# Reshaping a nanobody against aminoglycoside phosphotransferase

The starting design is a nanobody that sits across a helix and several loops of its target, an aminoglycoside phosphotransferase from Pseudomonadota. All structures and binding outcomes here are computed, not measured.

Target: MAEWPRGWWPIENLDHRRAFREELEAEVGAGHLLKGMALDAIARRDGSDDYLFAAEDGRVAEVRLTFGNHPERPPWPEAVLYESLEAWRRSRRGDMQN

Starting nanobody, numbered sequentially: QVQLVESGGGLVQAGGSLRLSCGASGTSVRFRPAGWYRQASGKQRELVASILTSGTLLYADSVKGRFTISRDNAKNTVYLQMNSLKPEDTAVYYCKASVRARGKPAQYWGQGTQVTVSS

Backbone model:
Amino acid sequence: MAEWPRGWWPIENLDHRRAFREELEAEVGAGHLLKGMALDAIARRDGSDDYLFAAEDGRVAEVRLTFGNHPERPPWPEAVLYESLEAWRRSRRGDMQN
Amino acid sequence: QVQLVESGGGLVQAGGSLRLSCGASGTSVRFRPAGWYRQASGKQRELVASILTSGTLLYADSVKGRFTISRDNAKNTVYLQMNSLKPEDTAVYYCKASVRARGKPAQYWGQGTQVTVSS
């Protein structure tokens, strides 16, 4: 019963989740669409720097982290914000059927 | 043009140690973050250890306390010291590096080095 798209894995280690949240916070600069959002790392894409972050209000963001550990100039880190986890899963429908 | 080259793999008996090295060519490669992944036959590639740009070290639960990741910036080299090796550590080990925080982000993988732990 896999609820994750192909190639995506949940992040269950709490130290790992904290580390990725802190990296996102370091990268998000003024003017970024994620600025001011409290986000938690919930999944990672195998073989890439893509991560899924969740907000308490139910929105999720797919983010390609740079791992620069400093504010980035927009559009980096590149991010797509979804209204919900289900909306994100729908955007990955082809990956879920494989 | 960036190339990552792993070395140090081989055959070792359970309980033994190996030290893997990952070197990079190209001036745009920074080993921050840098990491080691492994793939056992028939399984998906998994994270083994990583050094984040912040200096934070991440380890898979299965290797914590036995493996140590480190970096030598002068040599632009990342190491994985593997102690107390077990047969379940048998896999192809890959080095991964991410490049350029202020330019277009990209990631690079090495071609892998085989580690075989016999009982």

The binder's P33 (CDR1) and L52 (CDR2) rest against target F67, while its L58 meets helix residues H16 and F20. In CDR3, K96 and S98 engage target D49, and P105 lies against target T66 and W76. Each step makes replacements in the template, the best design so far.

## T56->I and G103->L

Problem: Is this variant predicted to improve on the template?

Solution: No, it ranks worse. T56 in CDR2 grazes target A19, and G103 in CDR3 grazes target W76. With larger hydrophobic residues there, the binder has no reliable placement, leaving the cause unclear.

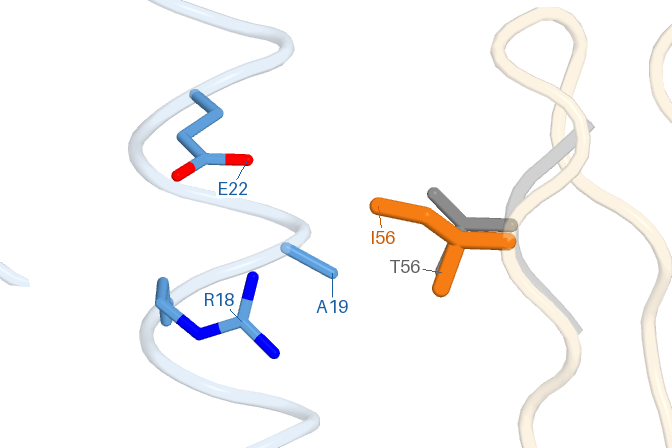
T56->I near target R18, A19 and E22, with the old side chain gray, the new orange and target residues blue. Only one of the repeated predictions is pictured each time, with dashes for its possible hydrogen bonds; the text counts only contacts that most of the models share.

## L58->H and Q107->N

Problem: Does predicted binding survive these replacements intact?

Solution: No, it weakens sharply. L58 contacts target H16 and F20, and CDR3's Q107 meets target S48. The new pose is uncertain; polar histidine may suit that aromatic patch poorly, but the shorter asparagine could also contribute.

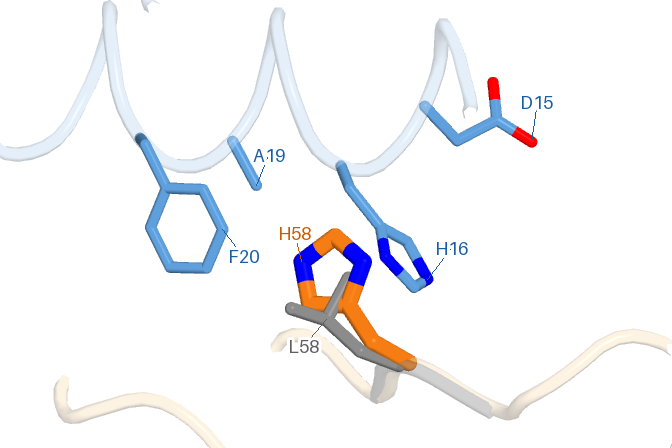
L58->H, overlaid on the template's pose, beside target H16 and F20.

## L52->Y and S54->R

Problem: Is this variant worth pursuing?

Solution: No, it is predicted to bind far worse. In CDR2, L52 leans on target F67 and S54 skims target N69. Both replacements add bulk, but without a dependable pose, neither can be singled out.

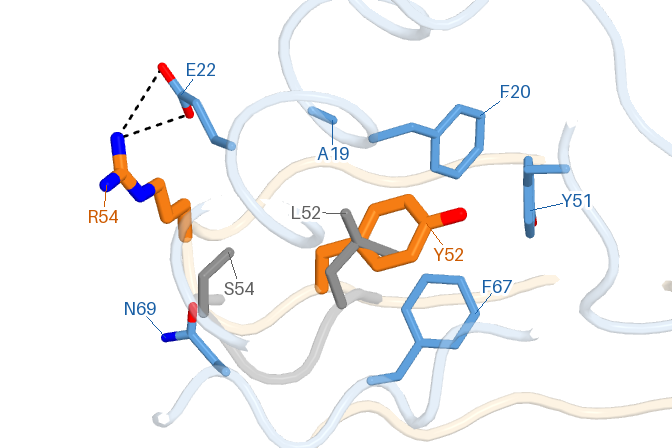
L52->Y and S54->R near target F20, F67 and N69.

## L52->W and T56->R

Problem: Is this pair a predicted improvement?

Solution: No, it is roughly equal, and the template stays. W52 keeps target F67 and also reaches A19, F20 and E23. R56 turns a glancing contact with target A19 into packing and forms a salt bridge with target E22. There appears to be room for a large ring at 52, though the added contacts bring no net gain.

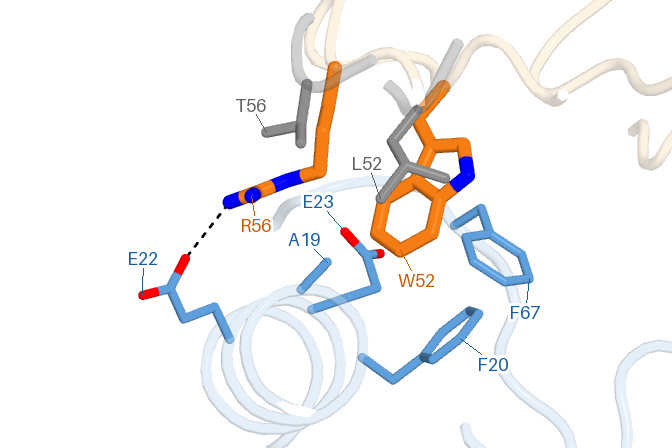
L52->W and T56->R with target A19, F20, E22, E23 and F67.

## T53->K and Q107->H

Problem: Does modelled binding withstand these replacements?

Solution: Yes, and it improves, so both enter the template. In CDR2, K53 gives up threonine's hydrogen bond to the target F67 backbone and lies along G68 as well as N69. H107 keeps target S48, adds G47 and D49, and hydrogen-bonds to the G47 backbone. Either closer fit to the loops could explain the gain.

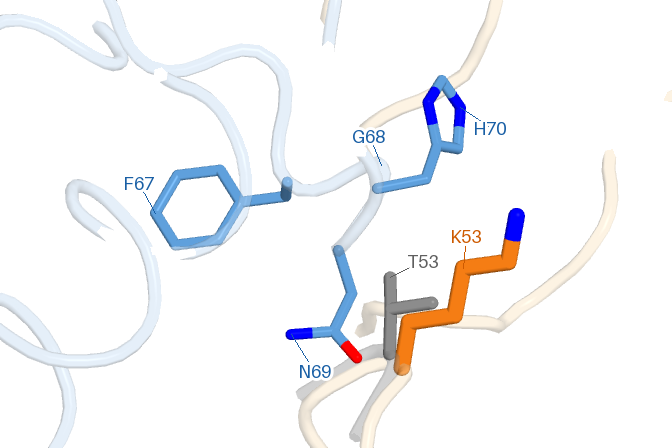
T53->K beside target F67, G68 and N69.

## L52->K and K104->I

Problem: Does this variant merit pursuing?

Solution: No, its predicted binding is far worse, with no trustworthy pose. Lysine puts a charge where leucine meets target F67, plausibly a poor match for that ring. CDR3's K104 only brushes target W76, but its loss may matter too.

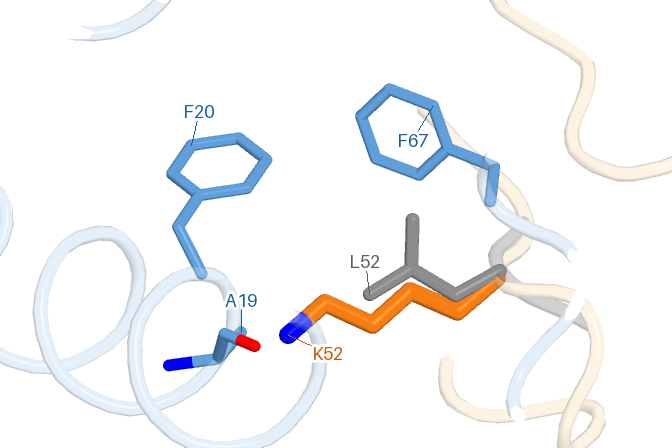
L52->K, overlaid on the template's pose, near target F20 and F67.

## R32->Q

Problem: Is R32->Q expected to beat the template?

Solution: No, it is about equal and is set aside. Neither arginine nor glutamine holds a steady target contact from this CDR1 position, which fits the unchanged result.

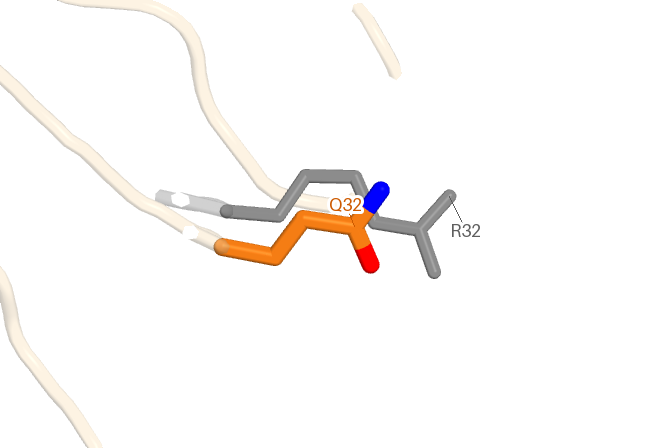
R32->Q, with no target residue close enough to draw.

## L58->F and G103->L

Problem: Does computed binding survive this pair?

Solution: No, it weakens greatly, and the placement is uncertain. L58 now nestles against target H16, A19 and F20, where a rigid ring may fit badly. However, G103->L, near target W76, also features in an earlier loss.

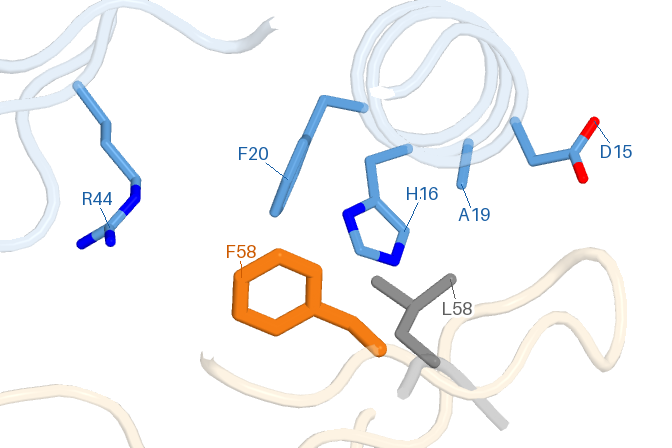
L58->F beside target H16, A19 and F20.

## R32->Q, P33->E and A101->L

Problem: Is this combination worth pursuing?

Solution: Yes, it is predicted to bind far better, and all three enter the template. Q32 now reaches target F67, and E33 rests on that ring as proline does. CDR3 position 101 still has no steady contact, and binder K96 loses a hydrogen bond to the target S48 backbone. Since R32->Q alone is neutral, removing proline may let CDR1 settle differently, but the contacts do not explain so large a gain.

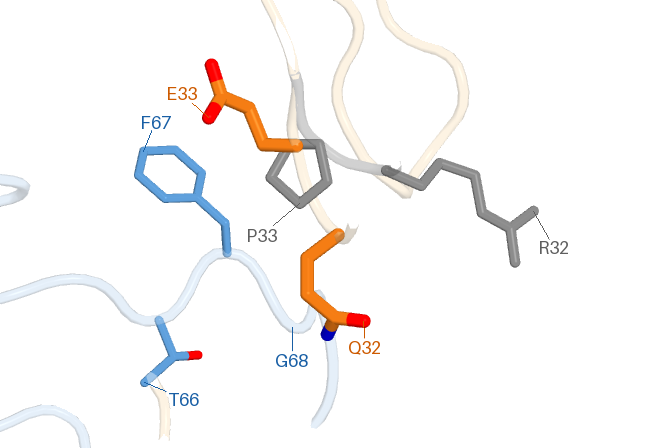
R32->Q and P33->E near target T66, F67 and G68.

## S54->L, S98->Y and R100->H

Problem: Do these replacements give a predicted improvement?

Solution: No, a large setback. In the template, S98 hydrogen-bonds to target D49 and touches F67, CDR3's R100 forms a salt bridge with target E72, and S54 skims target N69. No reliable pose emerges; crowding by tyrosine or loss of arginine's charge could be responsible.

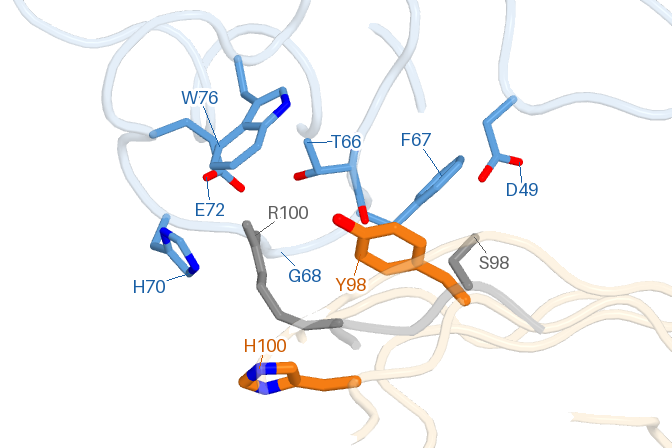
S98->Y and R100->H, overlaid on the template's pose, near target D49, F67 and E72.

## L58->K and R100->N

Problem: Does predicted binding stay intact with this pair?

Solution: No, it falls steeply, leaving the pose unresolved. Lysine brings charge to leucine's place against target H16, A19 and F20, while neutral asparagine cannot replace the salt bridge to target E72. Either could be costly.

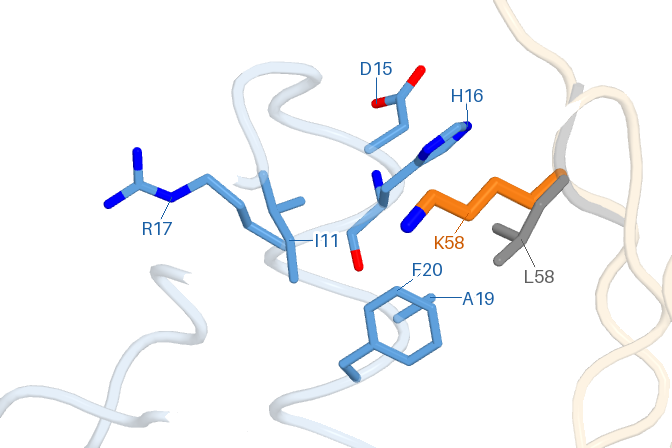
L58->K, overlaid on the template's pose, beside target H16, A19 and F20.

## H107->S

Problem: Is H107->S worth keeping?

Solution: Yes, it is predicted to bind better and joins the template. Serine trades histidine's packing on target S48 and D49, and its bond to the G47 backbone, for a hydrogen bond to D49. A small hydroxyl donor seems to suit this acidic loop.

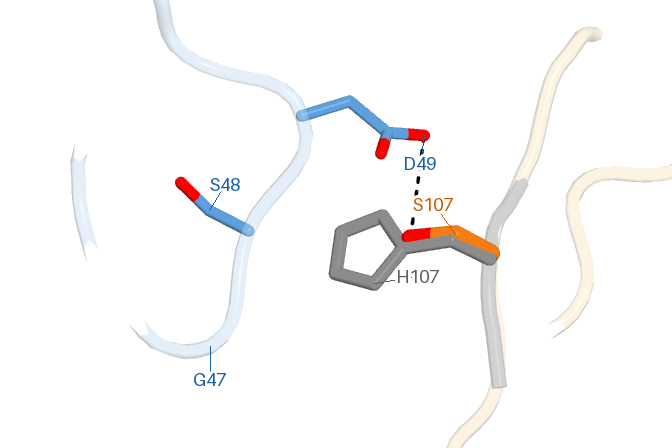
H107->S beside target G47, S48 and D49.

## S54->G and P105->E

Problem: Is this variant predicted to outdo the template?

Solution: No, it is far worse and cannot be placed reliably. Charged, flexible glutamate may substitute poorly for proline against target T66 and W76. S54 hardly contacts target N69, but glycine could loosen CDR2.

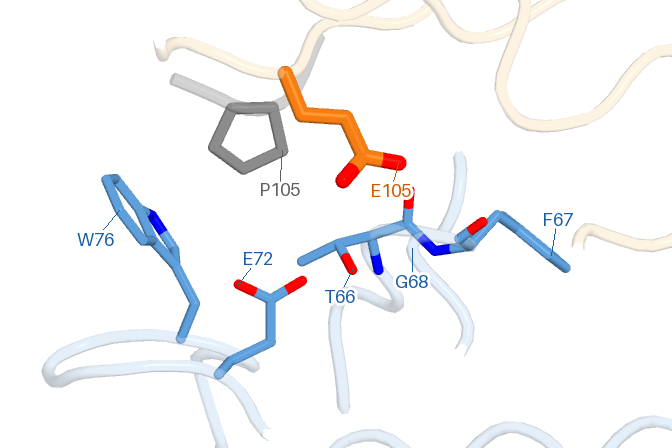
P105->E, overlaid on the template's pose, near target T66 and W76.

## L58->I and S107->N

Problem: Does modelled binding survive these replacements?

Solution: No, it weakens severely, with no dependable pose. Isoleucine branches closer to the backbone than leucine and may fit the target helix less well. Asparagine may also fail to reproduce serine's bond to target D49.

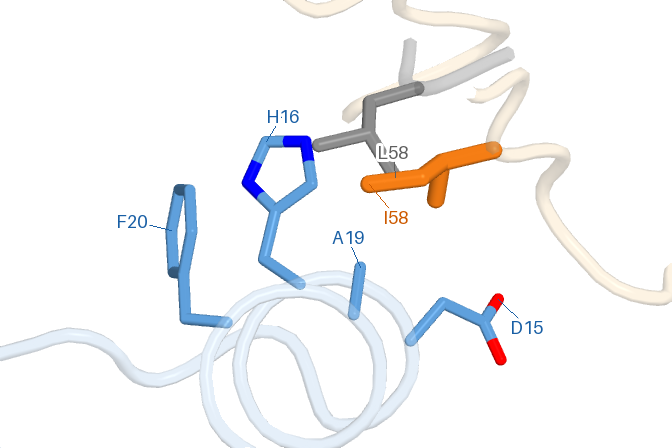
L58->I beside target H16, A19 and F20.

## P105->L

Problem: Is P105->L worth pursuing?

Solution: No, it is predicted to bind far worse. Leucine keeps target T66 but loses W76. Binder K104, S98 and K53 also lose their packing against target W76, F67 and N69, respectively. This spread suggests that proline holds CDR3 in a shape the wider interface relies on.

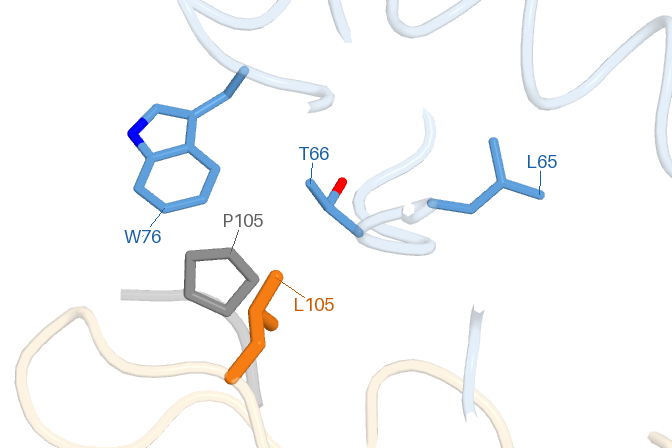
P105->L near target L65, T66 and W76.

## K53->S, T56->L and Y59->H

Problem: Is this CDR2 combination a predicted improvement?

Solution: No, it ranks far worse. S53 bonds to the target F67 backbone, giving up lysine's backbone bond to G68 and its packing along G68 and N69. L56 settles against target A19, but H59 loses the backbone hydrogen bond to target H16. Elsewhere, binder W109 gains a bond to the target G47 backbone, and binder R45 loses packing against target D46. The losses apparently dominate.

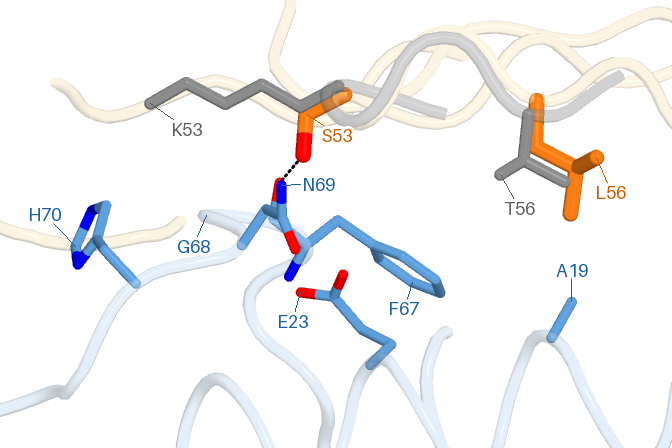
K53->S and T56->L near target A19, F67, G68 and N69.

## What the target wants

The best design carries R32->Q, P33->E, T53->K, A101->L and Q107->S. It ranks far above the start, with a confidently predicted interface.

Final nanobody: QVQLVESGGGLVQAGGSLRLSCGASGTSVRFQEAGWYRQASGKQRELVASILKSGTLLYADSVKGRFTISRDNAKNTVYLQMNSLKPEDTAVYYCKASVRLRGKPASYWGQGTQVTVSS

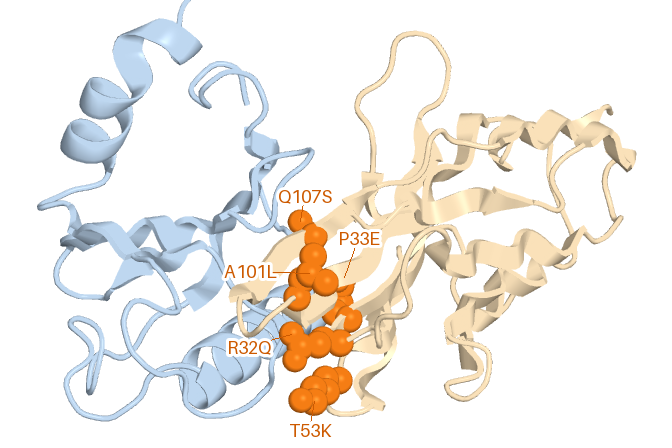
The final complex, with the target pale blue, the binder pale orange and changed side chains as orange spheres.

The predictions favor surrounding target F67 with binder Q32, E33, S98 and a hydrophobic residue at 52, with a long K53 alongside target G68 and N69. E33 is supported only in combination, and it sits near the like-charged target D49.

They also favor positive or hydroxyl partners for the target's acidic residues: K96, S98 and a small S107 for D49, R100 for E72, and framework R45 for D46. Leucine at 58 is preferred against the helix, and proline at 105 against target T66 and W76.

The clearest thing to avoid is replacing P105, where leucine alone causes a large predicted loss. Every variant altering binder S54, L58, R100 or G103 also loses, though always alongside other replacements. Extra bulk and extra contacts do not by themselves ensure better predicted binding.